# Editing a minibinder against a Clostridium perfringens histidine kinase

The target is a histidine kinase from Clostridium perfringens, possibly a single domain of it.

Target sequence: MNWEEELVIKNRKLKFDKNLIDRAMCNIVNNIMEYADKYKVNLHPSYVSQQYLDIGKENKVRVLFSFLDDDTLRIKIDNASLKFATISLNGYYCTVEYNNLNDEDKPNYKTNYYYNLSEEILSEVIGNVLRINKEI

The site combines a helical face, running from Asn19 to Asp37, with loop and strand residues between Asn42 and Asp54. The binder is a helical, 70-residue minibinder.

Starting binder: SEIERIAEEVDEQERLVESGEASKSFLFEMAGNLHEAIHRVPSDSEEQERLKRLHKRVYKLLEEALRASQ

Backbone model:
Amino acid sequence: MNWEEELVIKNRKLKFDKNLIDRAMCNIVNNIMEYADKYKVNLHPSYVSQQYLDIGKENKVRVLFSFLDDDTLRIKIDNASLKFATISLNGYYCTVEYNNLNDEDKPNYKTNYYYNLSEEILSEVIGNVLRINKEI
Amino acid sequence: SEIERIAEEVDEQERLVESGEASKSFLFEMAGNLHEAIHRVPSDSEEQERLKRLHKRVYKLLEEALRASQ
């Protein structure tokens, strides 16, 4: 990367694309509803834009979105342990870190670098938050 | 009925999405109202199934509206 490109990247205004997040969450809701129909499961997912995703039986699993800064988003299950994901924007890429503070003095820190946040990355992060909290 | 009124509104929103005139915030509000209505009726009732179908239609409309806006 040459210095001109580096200068431009350093001066980028880093903000989450709220429309991208909304698209990814609506797609998750749609997919869950389609699988619920296919397998005859009584699930009623819902998404409140930029705030939370309700999934699971009787909406007992609420995934909270916390915008800690313009470039930092925490995704955590409400009333769950300290097992959550943090997405940070870093110029051309994003970093996803999973925190597991209750894992026998060895928290699972997994830093994944993904170039440009995407619907696929957001879906993967939701799934991983559910997995580390044993909801799936 | 209330469900028929909601169905008519969803039909109107479908037209607005097709013409690119739909409000995403209105669709999200409608989805939220449907979600709450689903929880207020007996589980597995005919009313709940009708509301769930409308709720799915609204999320399909949301997906379309969000893709159109990039």
């Amino acid at each position: 990367m040459n210095w001109e490109e580096e200068l431009v990247i350093k001066n980028r205004k880093l903000k989450f694309d709220k429309n991208l997040i909304d698209r990814a969450m609506c797609n998750i809701v749609n997919n869950i509803m389609e699988y619920a129909d296919k397998y005859k499961v009584n699930l009623h997912p819902s998404y409140v834009s930029q705030q939370y995703l309700d999934i699971g039986k009787e909406n007992k699993v609420r995934v909270l979105f916390s915008f800690l800064d313009d470039d930092t988003l925490r995704i955590k299950i409400d009333n769950a342990s300290l097992k959550f994901a943090t997405i940070s924007l870093n110029g051309y890429y994003c970093t996803v870190e999973y925190n597991n503070l209750n894992d026998e003095d060895k928290p699972n820190y997994k830093t994944n670098y993904y170039y440009n946040l995407s619907e696929e990355i957001l879906s993967e992060v939701i799934g991983n938050v559910l997995r580390i909290n044993k909801e799936i | 009925s209330e469900i028929e009124r909601i169905a008519e509104e969803v039909d109107e929103q479908e037209r607005l999405v097709e013409s690119g005139e739909a409000s995403k915030s209105f669709l999200f509000e409608m989805a939220g109202n449907l979600h709450e209505a689903i929880h207020r009726v007996p589980s597995d009732s005919e009313e709940q199934e009708r509301l769930k179908r409308l709720h799915k239609r609204v999320y399909k409309l949301l997906e379309e509206a969000l893709r159109a806006s990039q």

Every structure and every effect on binding described here is computed by a predictive model, not measured. Each mutant is made from, and compared with, the best design so far. All edits are in the binder.

## Mutant 1

What does Phe28Leu do in helix 2?

Prediction: It is strongly disfavored by the calculation. Phe28 packs against the target's Asp22, Cys26, Tyr47 and Ser49, but with leucine no reliable binding pose emerges. A smaller, branched side chain probably cannot replace the ring's broad surface.

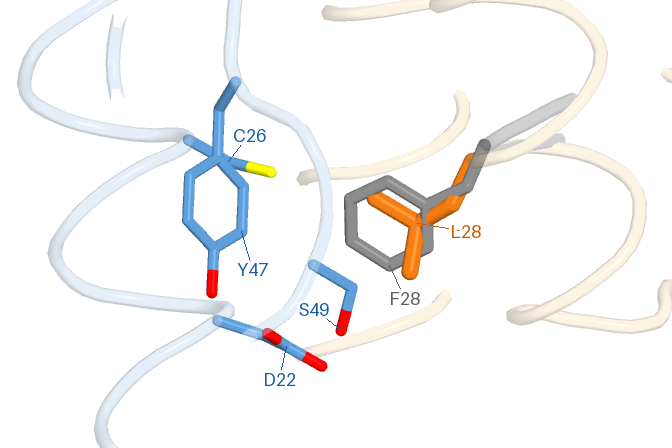
Phe28Leu beside target Asp22, Cys26, Tyr47 and Ser49, with the old side chain gray, the new one orange and target residues blue. Here and below, any dashes link polar atoms that lie close in one sampled model; the text goes by what most predictions agree on, which may be fewer bonds.

## Mutant 2

How do Phe28Tyr, Leu62Ile and Glu63Asp fare together?

Prediction: The mutant scores far below the starting design. Its placement is uncertain, leaving in doubt Phe28's packing and two helix 3 contacts: Leu62 against target Cys26 and Glu63's hydrogen bond to target Asn30. Each edit is conservative, and none can be blamed individually.

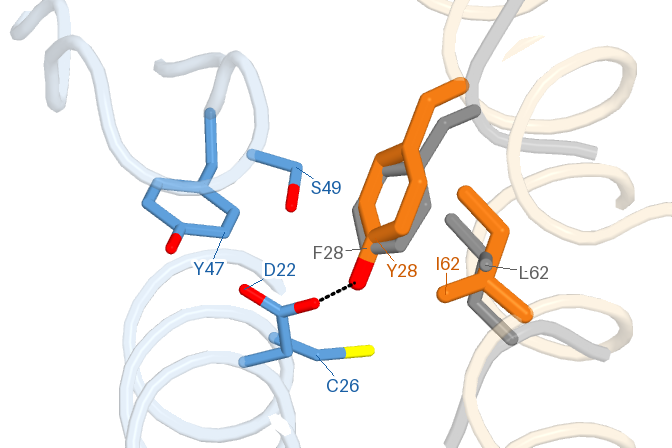
Phe28Tyr and Leu62Ile with target Asp22, Cys26, Tyr47 and Ser49.

## Mutant 3

What happens with Leu62Tyr?

Prediction: This edit is predicted to be very damaging. Leu62 rests against target Cys26, whereas the mutant finds no dependable pose. Tyrosine may be too bulky for a spot that the binder's Phe28 and Tyr59 also approach.

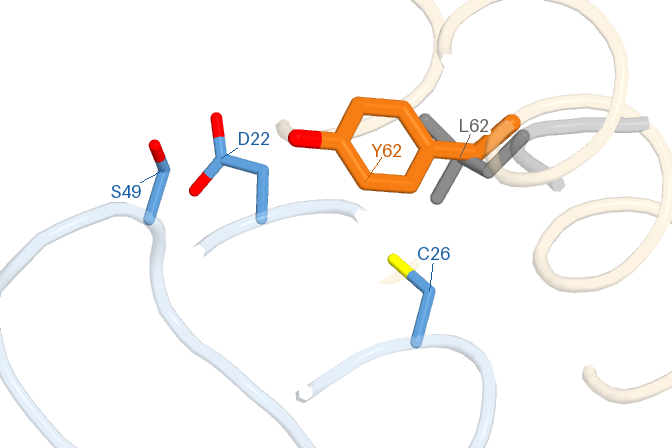
Leu62Tyr, overlaid on the earlier pose, with target Asp22, Cys26 and Ser49.

## Mutant 4

What is the effect of His39Asn in helix 2?

Prediction: It is favored by the calculation and gives the new best design so far. His39 has no consistent target contact, and the smaller asparagine only grazes the target's His44 and Asn59. These contacts do not explain the gain.

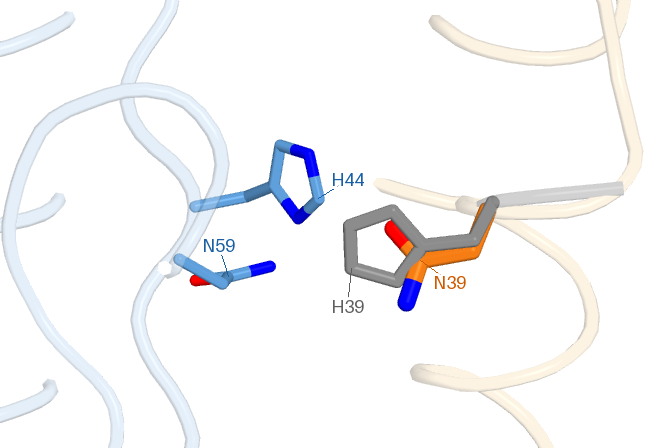
His39Asn near target His44 and Asn59.

## Mutant 5

How does Glu63Thr fare?

Prediction: The edit is predicted to be helpful and is kept. Threonine preserves the hydrogen bond to target Asn30 but gives up glutamate's packing on target Asn27. Binder Lys60 also loses its contacts with target Asn30 and Glu34. A short, neutral hydrogen-bonding group may suit this fairly acidic face better.

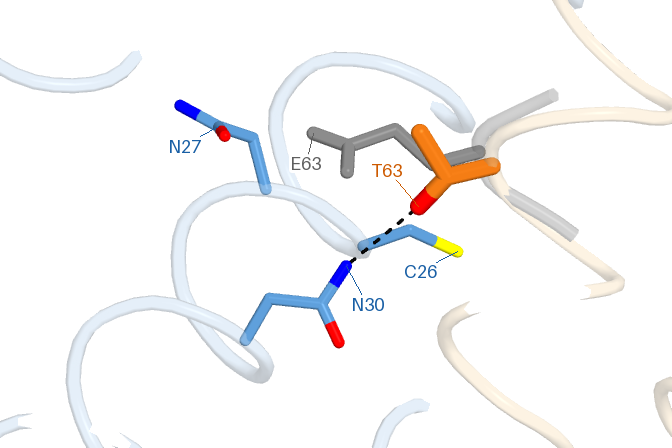
Glu63Thr with target Cys26, Asn27 and Asn30.

## Mutant 6

What follows from His35Ser in helix 2?

Prediction: It is predicted to be tolerated, without a gain, so histidine stays. His35 packs on the target's His44 and Ser46, while serine merely brushes target Ser46 and Asn59. The ring's packing appears dispensable at this stage.

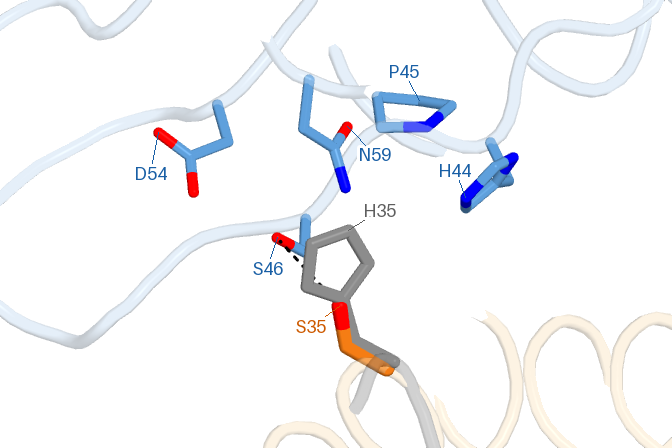
His35Ser with target His44, Pro45, Ser46, Asp54 and Asn59.

## Mutant 7

What do Ile38Ser, Tyr59Lys and Leu66Phe do together?

Prediction: They are heavily disfavored by the calculation. Beforehand, Ile38 packs on target His44, Tyr59 on target Cys26, Val29 and Met33, and Leu66 on target Asp22, Arg23 and Cys26. Afterward, the binder cannot be placed reliably. Any of these edits could disrupt the packing.

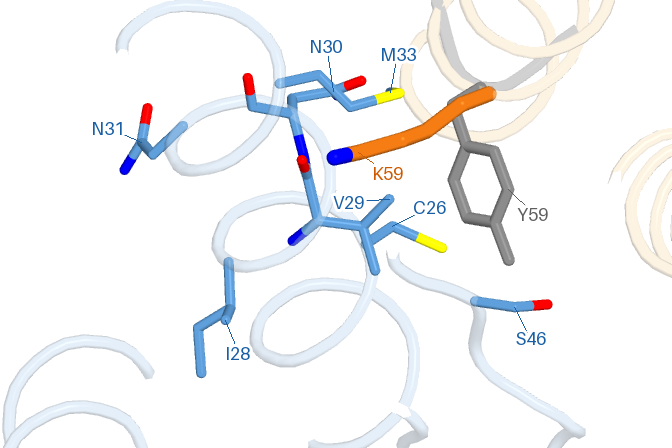
Tyr59Lys, overlaid on the earlier pose, with target residues including Cys26, Val29, Asn30 and Met33.

## Mutant 8

How does the pair Lys52Arg and Tyr59Lys compare?

Prediction: It scores far below the best design so far. Lys52 normally hydrogen-bonds to target Asn42 and lies against target His44, but this mutant has no trustworthy pose. Tyr59Lys, shared with mutant 7, is the likelier cause because it brings charge to a nonpolar patch, though it is never tested alone.

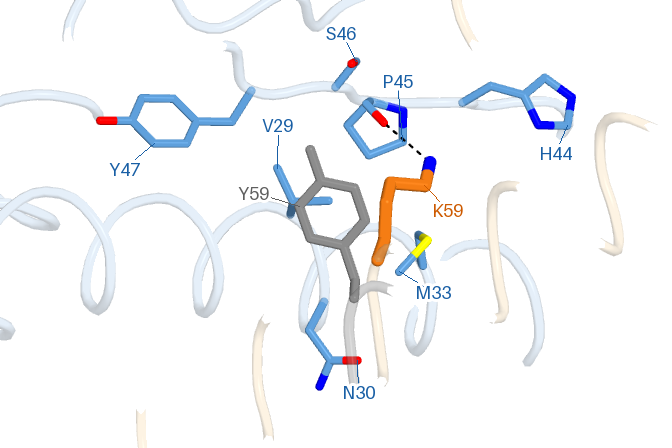
Tyr59Lys with target residues including Val29, Met33, Ser46 and Tyr47.

## Mutant 9

What comes of combining Lys24Val, Phe28Leu and Ile38Lys in helix 2?

Prediction: The combination is predicted to be very harmful. Val24 loses lysine's hydrogen bond to target Asn19, Leu28 only skims the ring's former partners, and Lys38 hardly reaches target His44. Binder Lys52 also lets go of target Asn42. New hydrogen bonds from binder His35 and His55 to target Asp54 and Ser46, respectively, do not compensate. Given mutant 1, Phe28Leu could suffice to explain the drop.

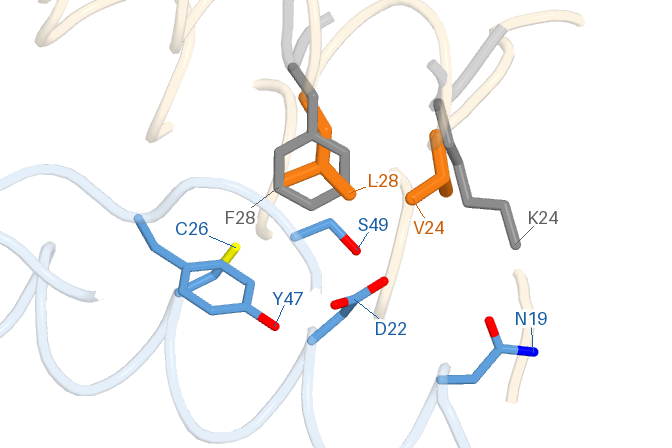
Phe28Leu and Lys24Val with target Asn19, Asp22, Cys26, Tyr47 and Ser49.

## Mutant 10

What does Leu66Val change in helix 3?

Prediction: It is disfavored by the calculation. Valine still packs on the target's Asp22 and Arg23 but no longer reaches Cys26, and binder Leu62 loses that contact too. The shorter side chain probably loosens this cluster, despite a new salt bridge from binder Lys24 to target Asp22.

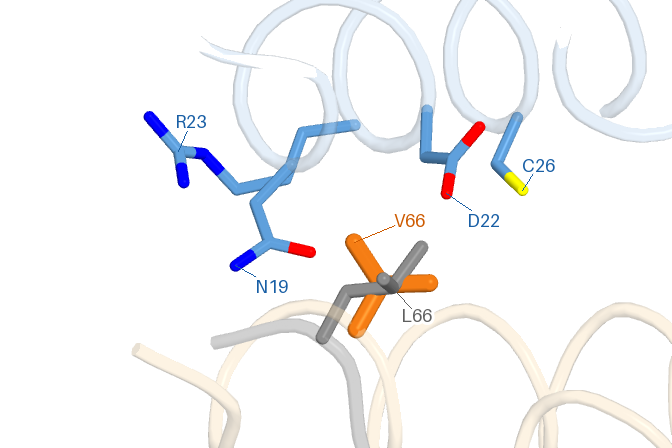
Leu66Val with target Asn19, Asp22, Arg23 and Cys26.

## Mutant 11

What is the result of Phe28Gly?

Prediction: Glycine is predicted to be severely damaging. The ring that spans the target's Asp22, Cys26, Tyr47 and Ser49 is gone, and no convincing pose remains. Glycine can also weaken a helix, but the similar result with leucine suggests that the ring itself matters.

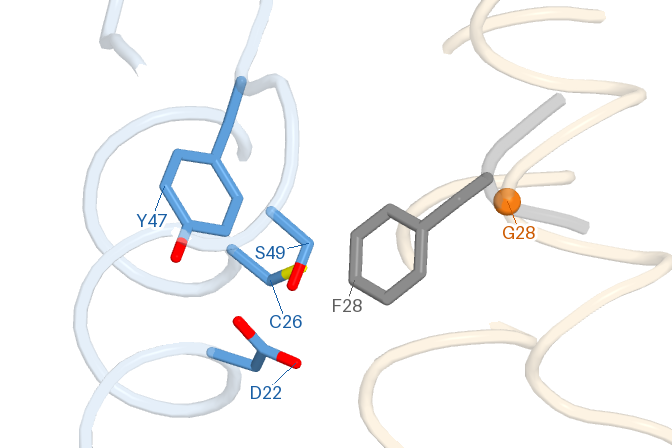
Phe28Gly with target Asp22, Cys26, Tyr47 and Ser49.

## Mutant 12

How do Tyr59Phe and Ser69Met perform?

Prediction: The pair scores above the best design so far and replaces it. Tyr59 hydrogen-bonds to the backbone of target Tyr47. Phe59 gives up that bond and contact with target Met33, but packs on target Cys26, Val29, Ser46 and Tyr47, and its backbone hydrogen-bonds to target Asn30. Position 69 only grazes target Asn19 either way.

Elsewhere, binder Lys24 gains a salt bridge to target Asp22, and binder His35 gains contacts with target Asp54 and Asn59. The ring may settle better without its hydroxyl, although neither edit is isolated.

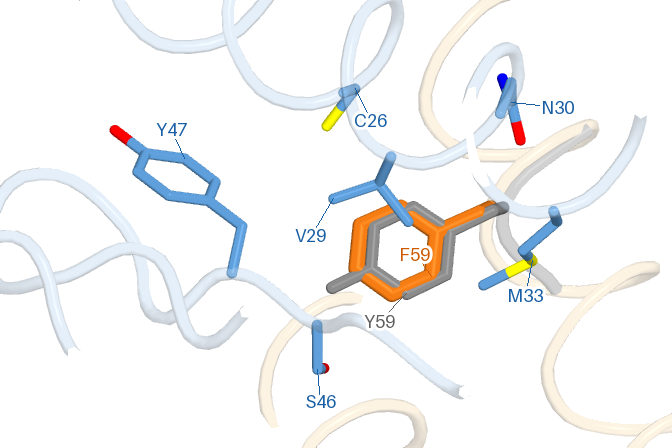
Tyr59Phe with target Cys26, Val29, Asn30, Met33, Ser46 and Tyr47.

## Mutant 13

What do Ser25Ala, Ser43Asp and Lys56Gln do as a group?

Prediction: They are predicted to be advantageous, and all carry forward. Position 25 stays off the target, and loop position 43 remains marginal to target Asn42. In helix 3, Gln56 retains lysine's packing on target Met33 and exchanges its salt bridge with target Asp37 for a hydrogen bond.

Binder Arg53 now forms a salt bridge with Asp37, while the binder's His35 and Leu66 lose contact with target Asn59 and Cys26, respectively. Sharing Asp37 between a neutral and a charged partner may help, but the credit belongs to the group.

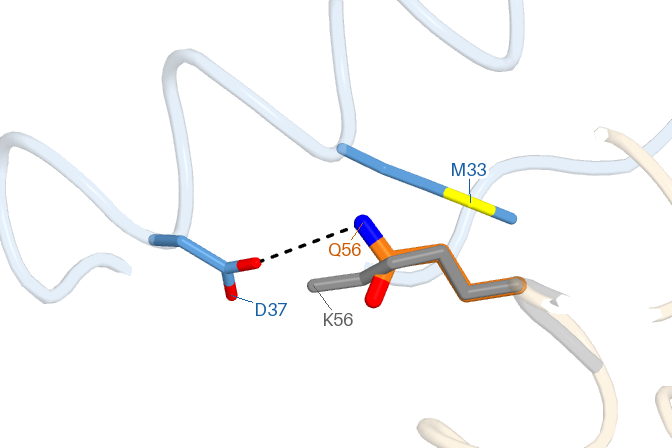
Lys56Gln with target Met33 and Asp37.

## Mutant 14

What happens with Leu34Thr and Asp44Gly?

Prediction: They are predicted to be harmless but bring no gain and are not kept. Position 34 in helix 2 makes no lasting target contact, and loop position 44 only brushes target Asn42, before and after. New hydrogen bonds from binder His35 and Asn39 to target Asn59 bring no evident benefit.

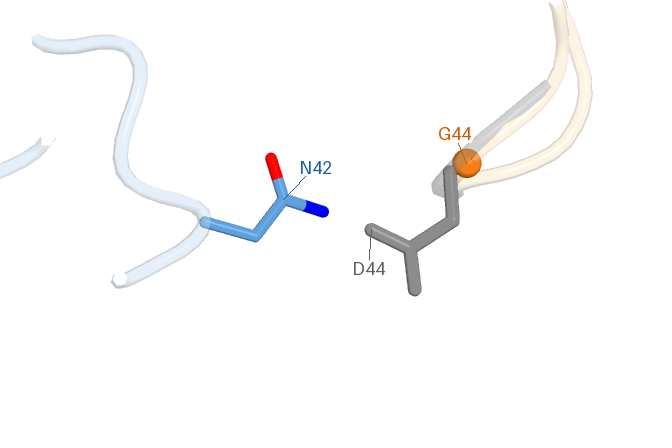
Asp44Gly near target Asn42.

## Mutant 15

How do Gln48Asp, Lys52Met and Gln56Lys fare in helix 3?

Prediction: The mutant scores below the best design so far. Position 48 stays peripheral. Met52 still packs on target His44 but lacks lysine's hydrogen bond to target Asn42. Lys56 regains its salt bridge with target Asp37, while binder Arg53 loses its own. Binder His35 also loses a hydrogen bond to the backbone of target His44, though binder Ile38 gains a backbone bond to target Lys57. The lost polar contacts may explain the decline, but no single edit is implicated.

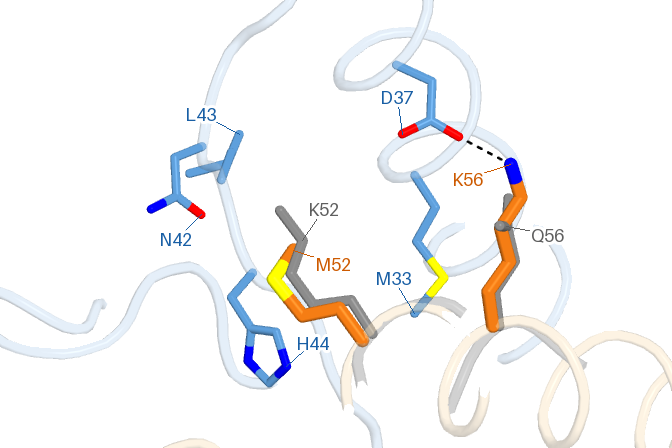
Gln56Lys and Lys52Met with target Met33, Asp37, Asn42, Leu43 and His44.

## Mutant 16

What does Leu34Thr do alone?

Prediction: It scores level with the best design so far and is set aside. Neither side chain contacts the target steadily. Binder Gln48 gains a hydrogen bond to target Asn42, and binder Phe59 loses its backbone bond to target Asn30, with no apparent net effect.

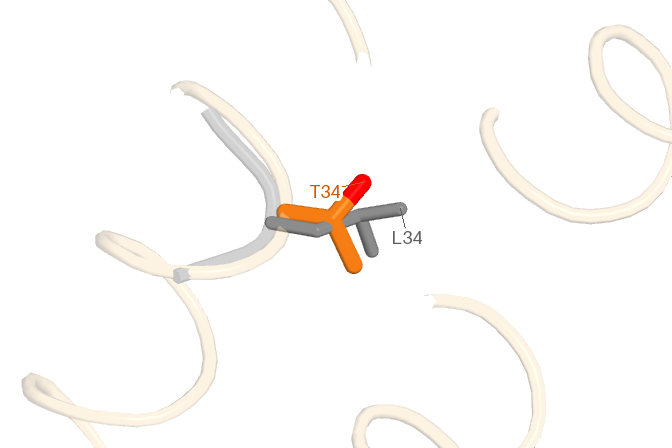
Leu34Thr, with no target residue close enough to draw.

## Mutant 17

What is the effect of Met30Leu in helix 2?

Prediction: The edit is predicted to be tolerated, with no advantage, so methionine stays. Both side chains are hydrophobic and neither engages the target consistently, which probably explains the indifference.

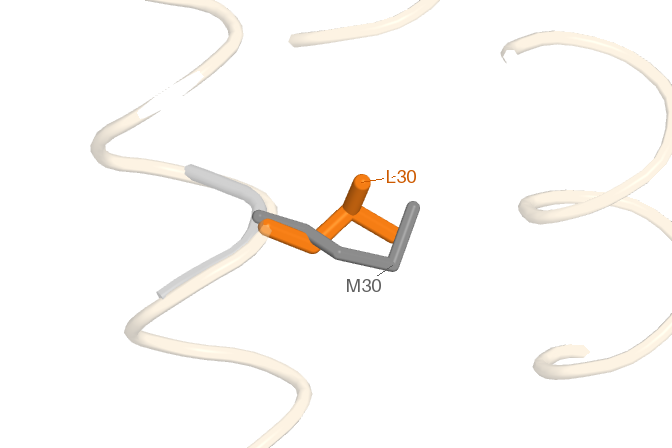
Met30Leu, with no target residue near enough to show.

## What this target wants from a binder

Mutant 13 is the best design overall. It carries Ser25Ala, His39Asn, Ser43Asp, Lys56Gln, Tyr59Phe, Glu63Thr and Ser69Met, and it scores far above the start, with a confidently predicted interface.

Final binder: SEIERIAEEVDEQERLVESGEASKAFLFEMAGNLHEAINRVPDDSEEQERLKRLHQRVFKLLTEALRAMQ

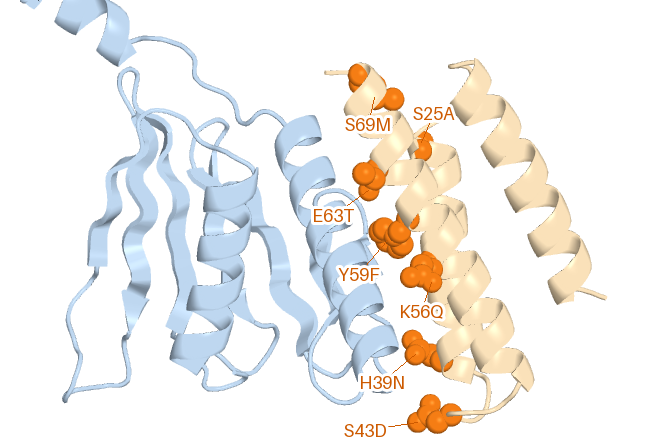
The final complex, with the target pale blue, the binder pale orange and side chains that differ from the start as orange spheres.

The predictions favor a hydrophobic cluster around target Cys26, built from binder Phe28, an aromatic ring at 59 (phenylalanine in the best design) and Leu62. Beside it, leucine at 66 is preferred over valine.

Around this core, they favor short, neutral polar residues at binder positions 39 and 63, with Thr63 bonding to target Asn30. The best design also pairs binder Lys24 with target Asn19 and Asp22, Lys52 with target Asn42, and Arg53 and Gln56 with target Asp37, though these are not tested singly. Binder positions 30, 34, 35 and 44 accept the replacements tried.

The calculations argue against shrinking Phe28, putting tyrosine at 62 or shortening Leu66 to valine and, less conclusively, against lysine at 59.